Review of a minibinder against a sponge ribonuclease H1-like protein

The starting design was a 63-residue minibinder that sat against a strand and the neighbouring helices of ribonuclease H1-like isoform X1 from Dysidea avara. All structures and binding changes described here were computed predictions, and none was measured.

Target sequence: MAATRVVLVTGCIYKNYRRPAPLVDRMLVRLKGMTTTDTYWSGHSYRLMSSDKPNTVYCDGSCLRNGRSDAVAGIGVYWSLDSKYNISETLKLPSRPTNNMAELIAIIRAVQSAIEQGMSSVQVVTDSRYSVLSLNADLTSPKKIPNRELIAELQEICSHKDIKVSLMLVKGHDDCEGNKMADKLATDAAKRG

Starting design: MEIFRSPDGNLVVHGHKVRGRPVYVLDAELAAKIKSEEEKRRLVEFLRENGFDTEQVRKVLRR

Structure prediction before any mutation:
């Protein structure tokens, strides 16, 4: 449809989010649906007007042939049926994708979407216990931590000053319809890769 | 950091201090094991006070 008017203020939506640009470019699924130079961000008063709507988003990562050299991954972010904010994207990473990488990225993109929409709070539904546990990772430790950069991005976006983030950890393939829809978006994306 | 434990001691809601801010995580599978109506009510109230969308939580608790 022609009404793809996601407008962001000229400042980057990530201005309080600090990551090395090369890592972000290689590990983050595309933000190209937004024009960073012409973007206007003005959603602050709008949030109170929609208090009777769910601020719940479902996300999932999918990695086909996980652990193999030909692994392919995708993410799904599901807001509602036919929402223009739903995401179904193949991951293009500088290294072999894993299921855990896809799960981390899915949460990051879900929170980014909430910030882009001007929400002051969001509940992210995930089936990734790994990602939830990653919130406690001590990134000041000199020890090697798998996915350190993605975990740093997750911790940064979940602690973003302009949005309150909470998570709901669900069992995969449970009766949670939103999680099923996010899984389909992620798997469909991985199949395209 | 505020947390919520089930009667059997499991962490149903875990608070993470992430870069100085609390991030709460609700474990829906553990929440579904709560049988006491009083504990369900307390969980819902705790979650509402901490910004969760309780409609999804109530669906889990009806199991």

The binder's second strand paired with the target's strand, with backbone hydrogen bonds running from Y24, L26 and the nearby A28 to target L167 and L169. On one side, binder H16, V18 and V25 lay against a largely helical surface that included target V132, L135 and Q155. On the other, binder F52, D53 and Q56 reached the target's sheet around T56, Y58, Q123 and M168. Salt bridges joined binder R19 to target E156 and binder D27 to target R129. Each variant was made from the best design so far, called the incumbent.

1. V18T was predicted to hurt binding severely. In the binder's first strand, V18 had rested against target L135, Q155 and S159, and with threonine the binder could not be placed reliably. Threonine has nearly the shape of valine but trades a methyl for a hydroxyl, which suggested that polarity was costly beside the target's leucine. The starting design remained the incumbent.

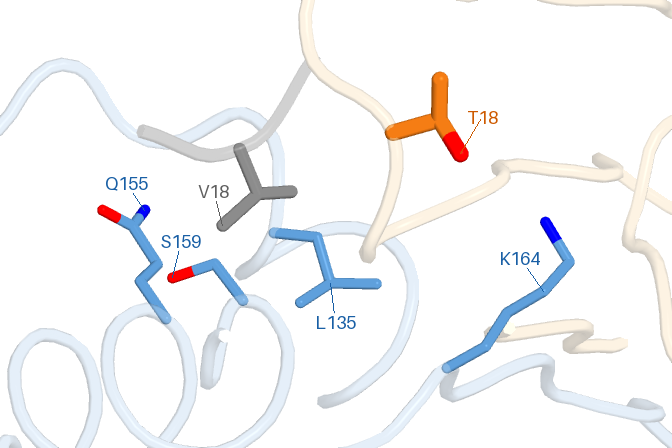
V18T overlaid on the earlier pose near target L135, Q155, S159 and K164, with the old side chain gray, the new one orange and target residues blue. These views use one predicted model apiece and draw its polar contacts as dashes; the text follows the consensus of the predictions, so the two can differ.

2. Relative to the incumbent, V18H+L26H+Q56R greatly weakened the modelled association. No dependable pose emerged. Histidines replaced both the valine beside target L135 and the second-strand leucine covering target M168, while arginine replaced the third-helix glutamine that had hydrogen-bonded to target Y58. Losing two nonpolar side chains was a plausible cause, although the three effects could not be separated.

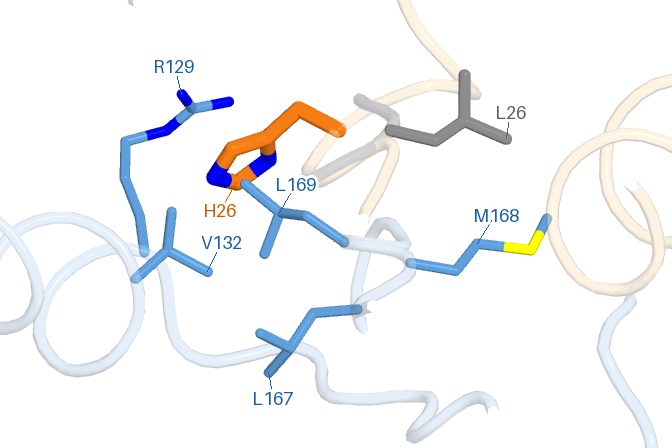
L26H overlaid on the earlier pose, with target R129, V132, L167, M168 and L169.

3. For N50R, binding was expected to rise. The asparagine in the binder's second helix had only grazed target K164, and arginine brushed both K164 and S166. Its longer side chain may have reached the target's strand more easily, but such faint contacts did not really explain the gain. N50R was carried forward.

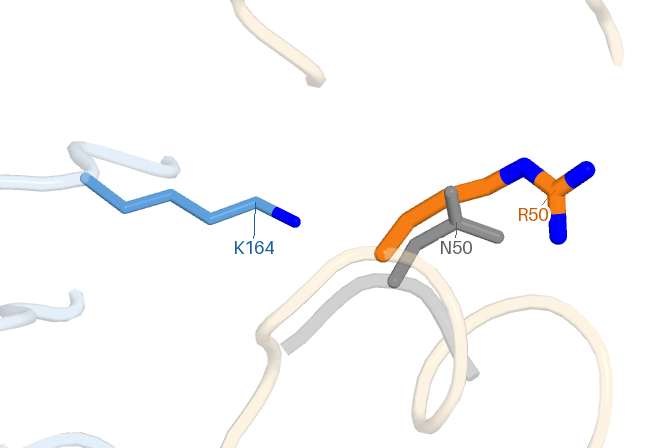
N50R beside target K164.

4. With R19G+Y24F+L26F, much predicted affinity was lost. Loop residue R19 had leaned on target E156, whereas glycine scarcely reached target S159. Both phenylalanines kept the strand's backbone hydrogen bonds, yet the binder shifted, separating its R21 from target S159 and its V60 from target M168. A looser loop or a bulkier strand could have contributed, and the variant was dropped.

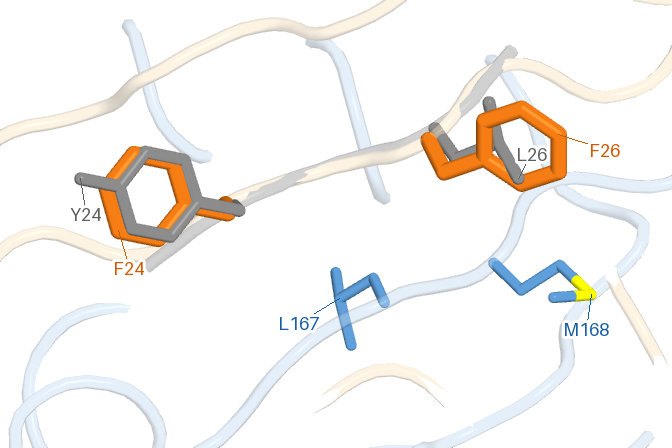
L26F and Y24F near target L167 and M168, with the old binder overlaid on the new pose.

5. Y24F alone was predicted to do great harm to binding. The tyrosine had engaged target L167 through its backbone, which phenylalanine could equally supply, yet the variant had no trustworthy placement. Only a hydroxyl had been removed, and the contacts did not explain why that mattered in this background. The incumbent stood.

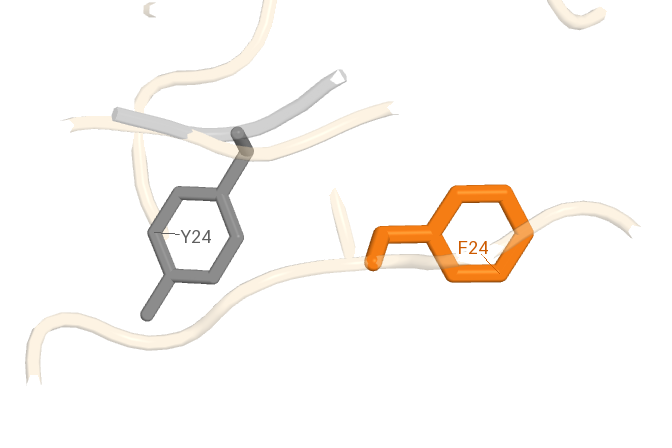
Y24F overlaid on the earlier pose, with no target residue close enough to be drawn.

6. Compared with the incumbent, H16F strengthened the modelled association. The first-strand histidine had touched target L135 and N136 and hydrogen-bonded to the latter. Phenylalanine gave up that bond, kept both neighbours and added target V132, while binder V23 lost contact with target C158. Covering this partly nonpolar helix face was apparently worth more than the hydrogen bond. H16F joined N50R in the incumbent.

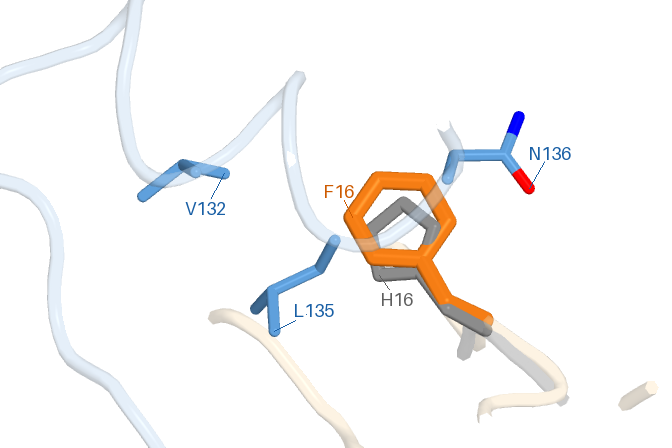
H16F with target V132, L135 and N136.

7. For V25I, binding was expected to hold about level. Either side chain at this second-strand position lay against target V132 and L167, and in the variant binder F16 also reached target L133. The site seemed to have room for an extra carbon without rewarding it, so valine stayed.

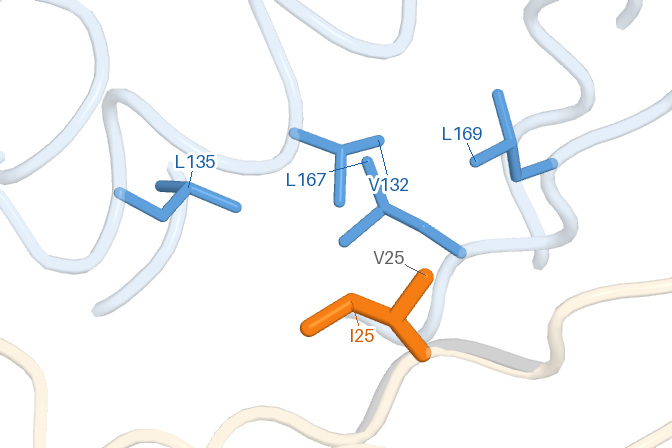
V25I among target V132, L135, L167 and L169.

8. As a result of R21H+Y24S+E49I, computed affinity dropped sharply. Binder R21, in the second strand, had lain along target S159 and K161 and hydrogen-bonded to the backbone of S159, H160 and K161. The shorter histidine retained only a contact with S159. S24 preserved the strand pairing, while I49 drifted from target K164 toward Y40 and Y46 as the binder moved. Losing the arginine's hydrogen bonds was a reasonable explanation, but no variant isolated it.

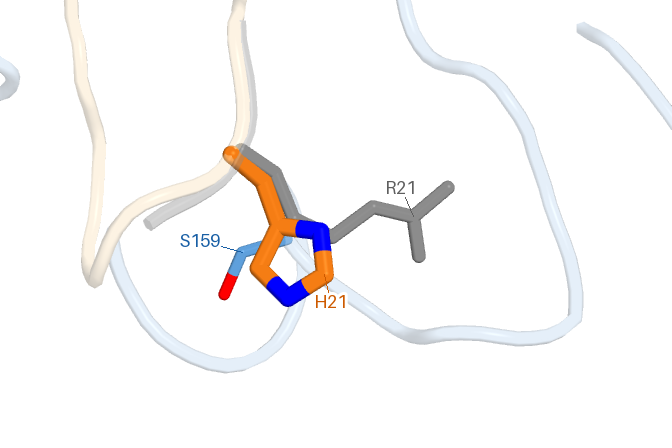
R21H near target S159, with the old binder overlaid on the new pose.

9. V60L seemed not to matter for predicted binding. Valine in the binder's third helix had touched target M168, whereas leucine made no lasting contact. This contact was probably dispensable, perhaps because binder L26 also covered the methionine. The replacement was not kept.

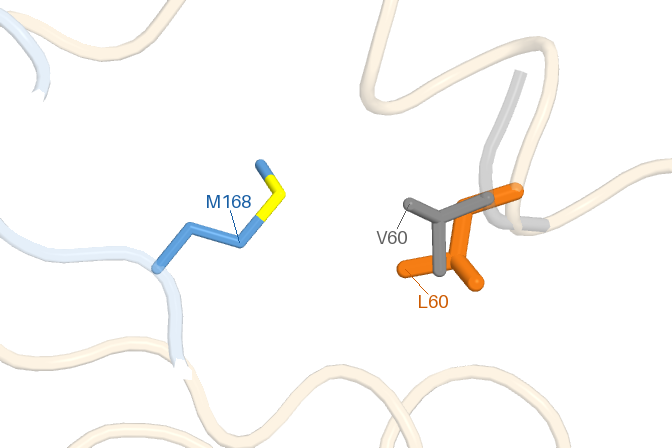
V60L near target M168.

10. Relative to the incumbent, R19N left the modelled association essentially unchanged. Arginine had stretched from the binder's loop across target Q155 and E156, and asparagine instead hydrogen-bonded to target S159. One modest interaction appeared to substitute for another, with no need for a positive charge. The incumbent retained R19.

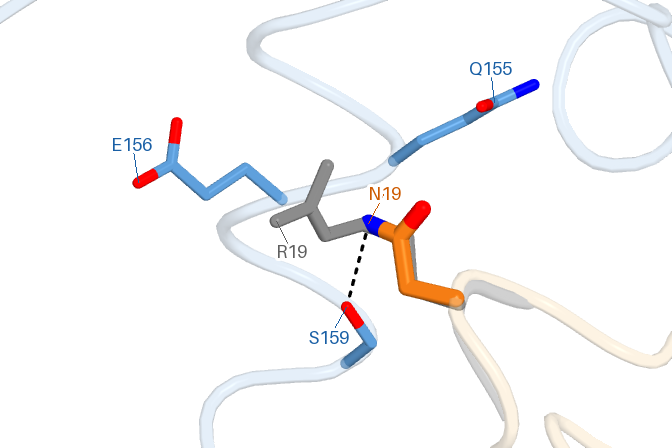
R19N with target Q155, E156 and S159.

11. For V18A, binding was expected to fall steeply. Alanine still touched target Q155 but no longer reached L135 or S159, and binder R19 lost target Q155. New contacts from binder V23 to target C158 and binder F52 to target L167 did not compensate. Together with V18T, this implied that position 18 needed both sufficient bulk and a nonpolar surface.

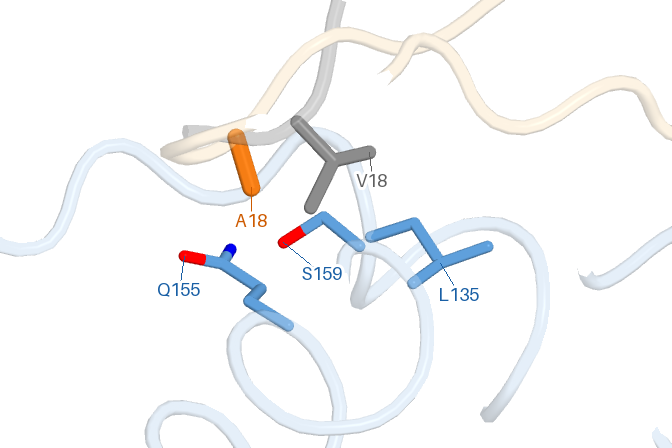
V18A with target L135, Q155 and S159.

12. F16E cost a large share of the predicted affinity. The ring had covered target V132, L135 and N136, and with glutamate no convincing bound arrangement was found. A carboxylate is expensive to remove from water, and the target's valine and leucine could offer it little in return. That reading agreed with the earlier preference for phenylalanine over histidine, and F16 stayed.

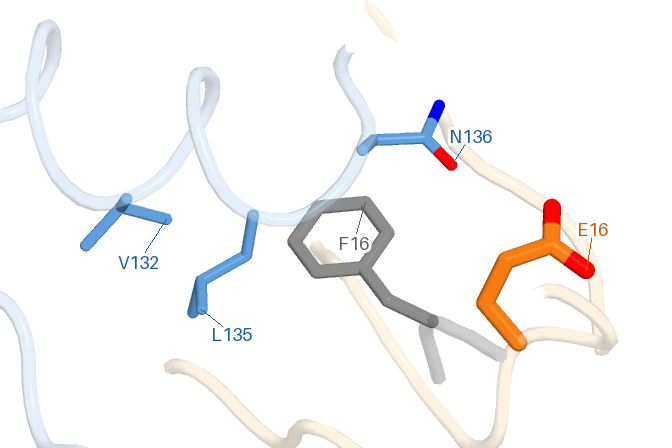
F16E overlaid on the earlier pose beside target V132, L135 and N136.

13. E49A made little difference to predicted binding. The second-helix glutamate had made only glancing contact with target K164, and alanine had no persistent partner. Despite their opposite charges, the glutamate and lysine apparently contributed little as a pair. The incumbent was unchanged.

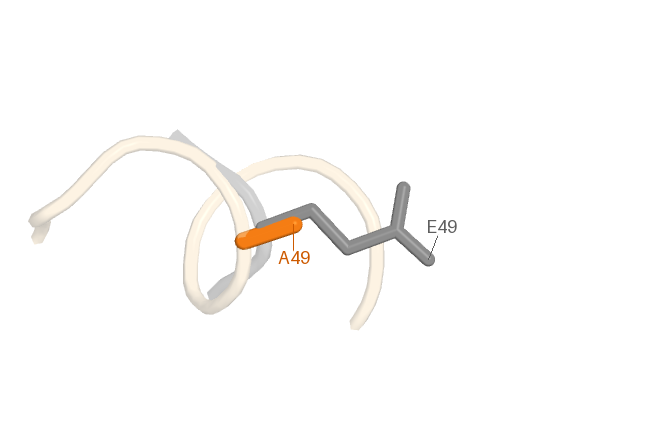
E49A, with no target residue near enough to be drawn.

14. Against the incumbent, Y24F+L26I+Q56A weakened the modelled association by a wide margin. The strand's backbone bonds survived, and I26 still covered target M168. A56 lost glutamine's hydrogen bond to target Y58 and touched M168, as did binder V57, while binder V23 regained target C158. The lost bond or the altered strand side chains may have mattered, but these largely intact contacts did not account for so large a fall.

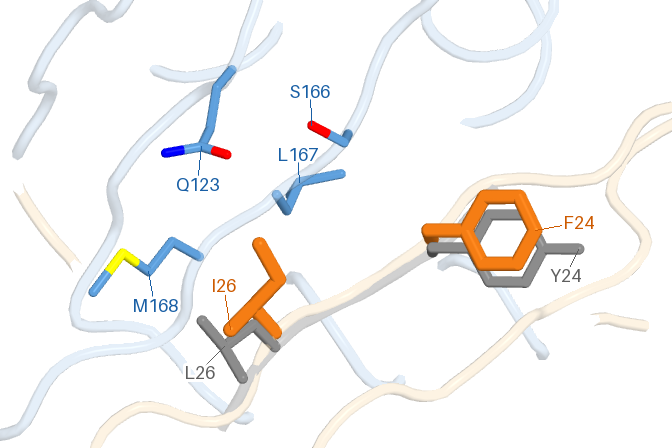
L26I and Y24F with target Q123, S166, L167 and M168.

15. For Q56W+V57E+R63E, binding was expected to fall a long way. Near the binder's C-terminus, Q56 had bonded to target Y58, V57 had skimmed target M168, and R63 had formed a salt bridge with target D174. None of the new residues held a stable contact, and the binder changed position. Tryptophan may have been too large, and E63 may have been repelled by the aspartate, but neither was tested alone.

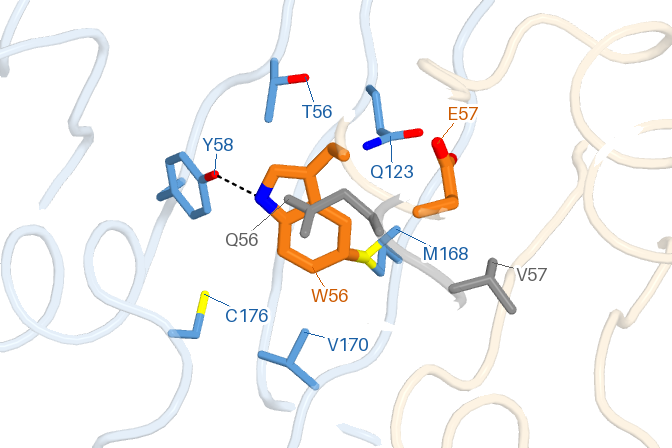
Q56W and V57E near target T56, Y58, Q123, M168 and V170.

16. With R19N+E29D+D53N, predicted affinity was neither clearly gained nor lost. N19 again bonded to target S159, and D29 in the first helix stayed at the fringe of target L169 and K171. Loop residue N53 kept aspartate's contact with target P54 and its backbone bond to target Q123, adding a hydrogen bond to the P54 backbone. These polar exchanges seemed tolerated as a group, but were not adopted.

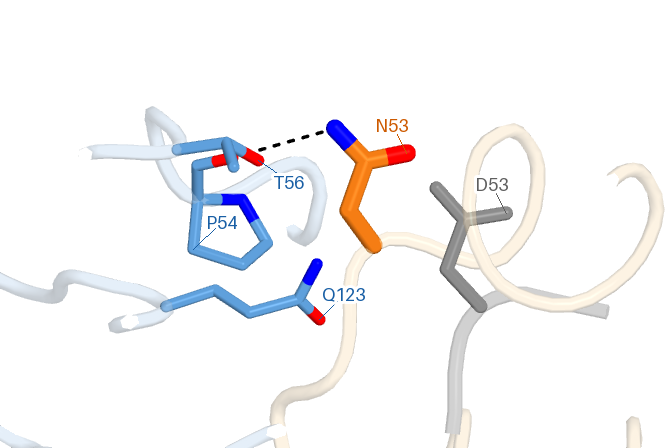
D53N with target P54, T56 and Q123.

17. R19N+Y24F+Q56L was predicted to help binding. N19 hydrogen-bonded to target E156 and S159, F24 kept its backbone bond to target L167, and binder F52 gained contact with L167. L56 exchanged the bond to target Y58 for packing against M168, a natural partner for leucine. Since R19N alone had been neutral and Y24F alone harmful in an earlier background, Q56L was a plausible contributor, but the gain could be assigned only to the combination. All three were kept.

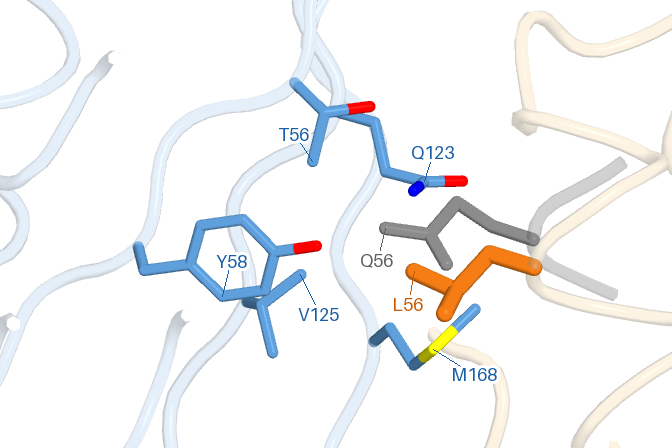
Q56L among target T56, Y58, Q123, V125 and M168.

The best design was this last variant, carrying H16F+R19N+Y24F+N50R+Q56L. It was predicted to bind far better than the start, with a confidently modelled interface.

Final design: MEIFRSPDGNLVVHGFKVNGRPVFVLDAELAAKIKSEEEKRRLVEFLRERGFDTELVRKVLRR

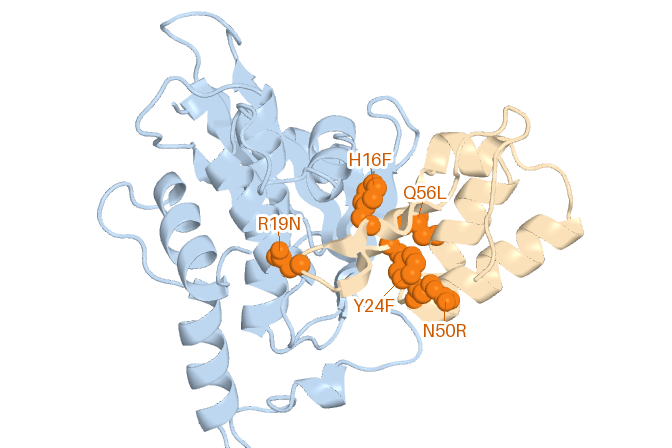
The final complex, with the target pale blue, the binder pale orange and the side chains that differ from the start as orange spheres.

The predictions favored a binder that paired its backbone with target L167 and L169 and placed nonpolar side chains on both sides of that pairing. The clearest preferences were phenylalanine at binder position 16, over target V132 and L135, and valine at 18, against target L135, Q155 and S159. Valine or isoleucine served at 25. Leucines at 26 and 56 covered target M168 in the best design, although neither position was varied alone.

Around this core, the favored design kept binder R21 against the target backbone at S159, with salt bridges from binder D27, E55 and R63 to target R129, K53 and D174, respectively. Their individual worth remained untested. Binder positions 19, 49 and 60 tolerated the single replacements tried, and arginine was preferred to asparagine at 50.

The predictions argued against a negative charge at 16 and a smaller or polar residue at 18, and more tentatively against removing R21 or R63. Y24F depended on its context, accompanying large predicted losses everywhere except alongside N19 and L56. Strand pairing alone was not enough, since several variants kept it and were still expected to bind far less well.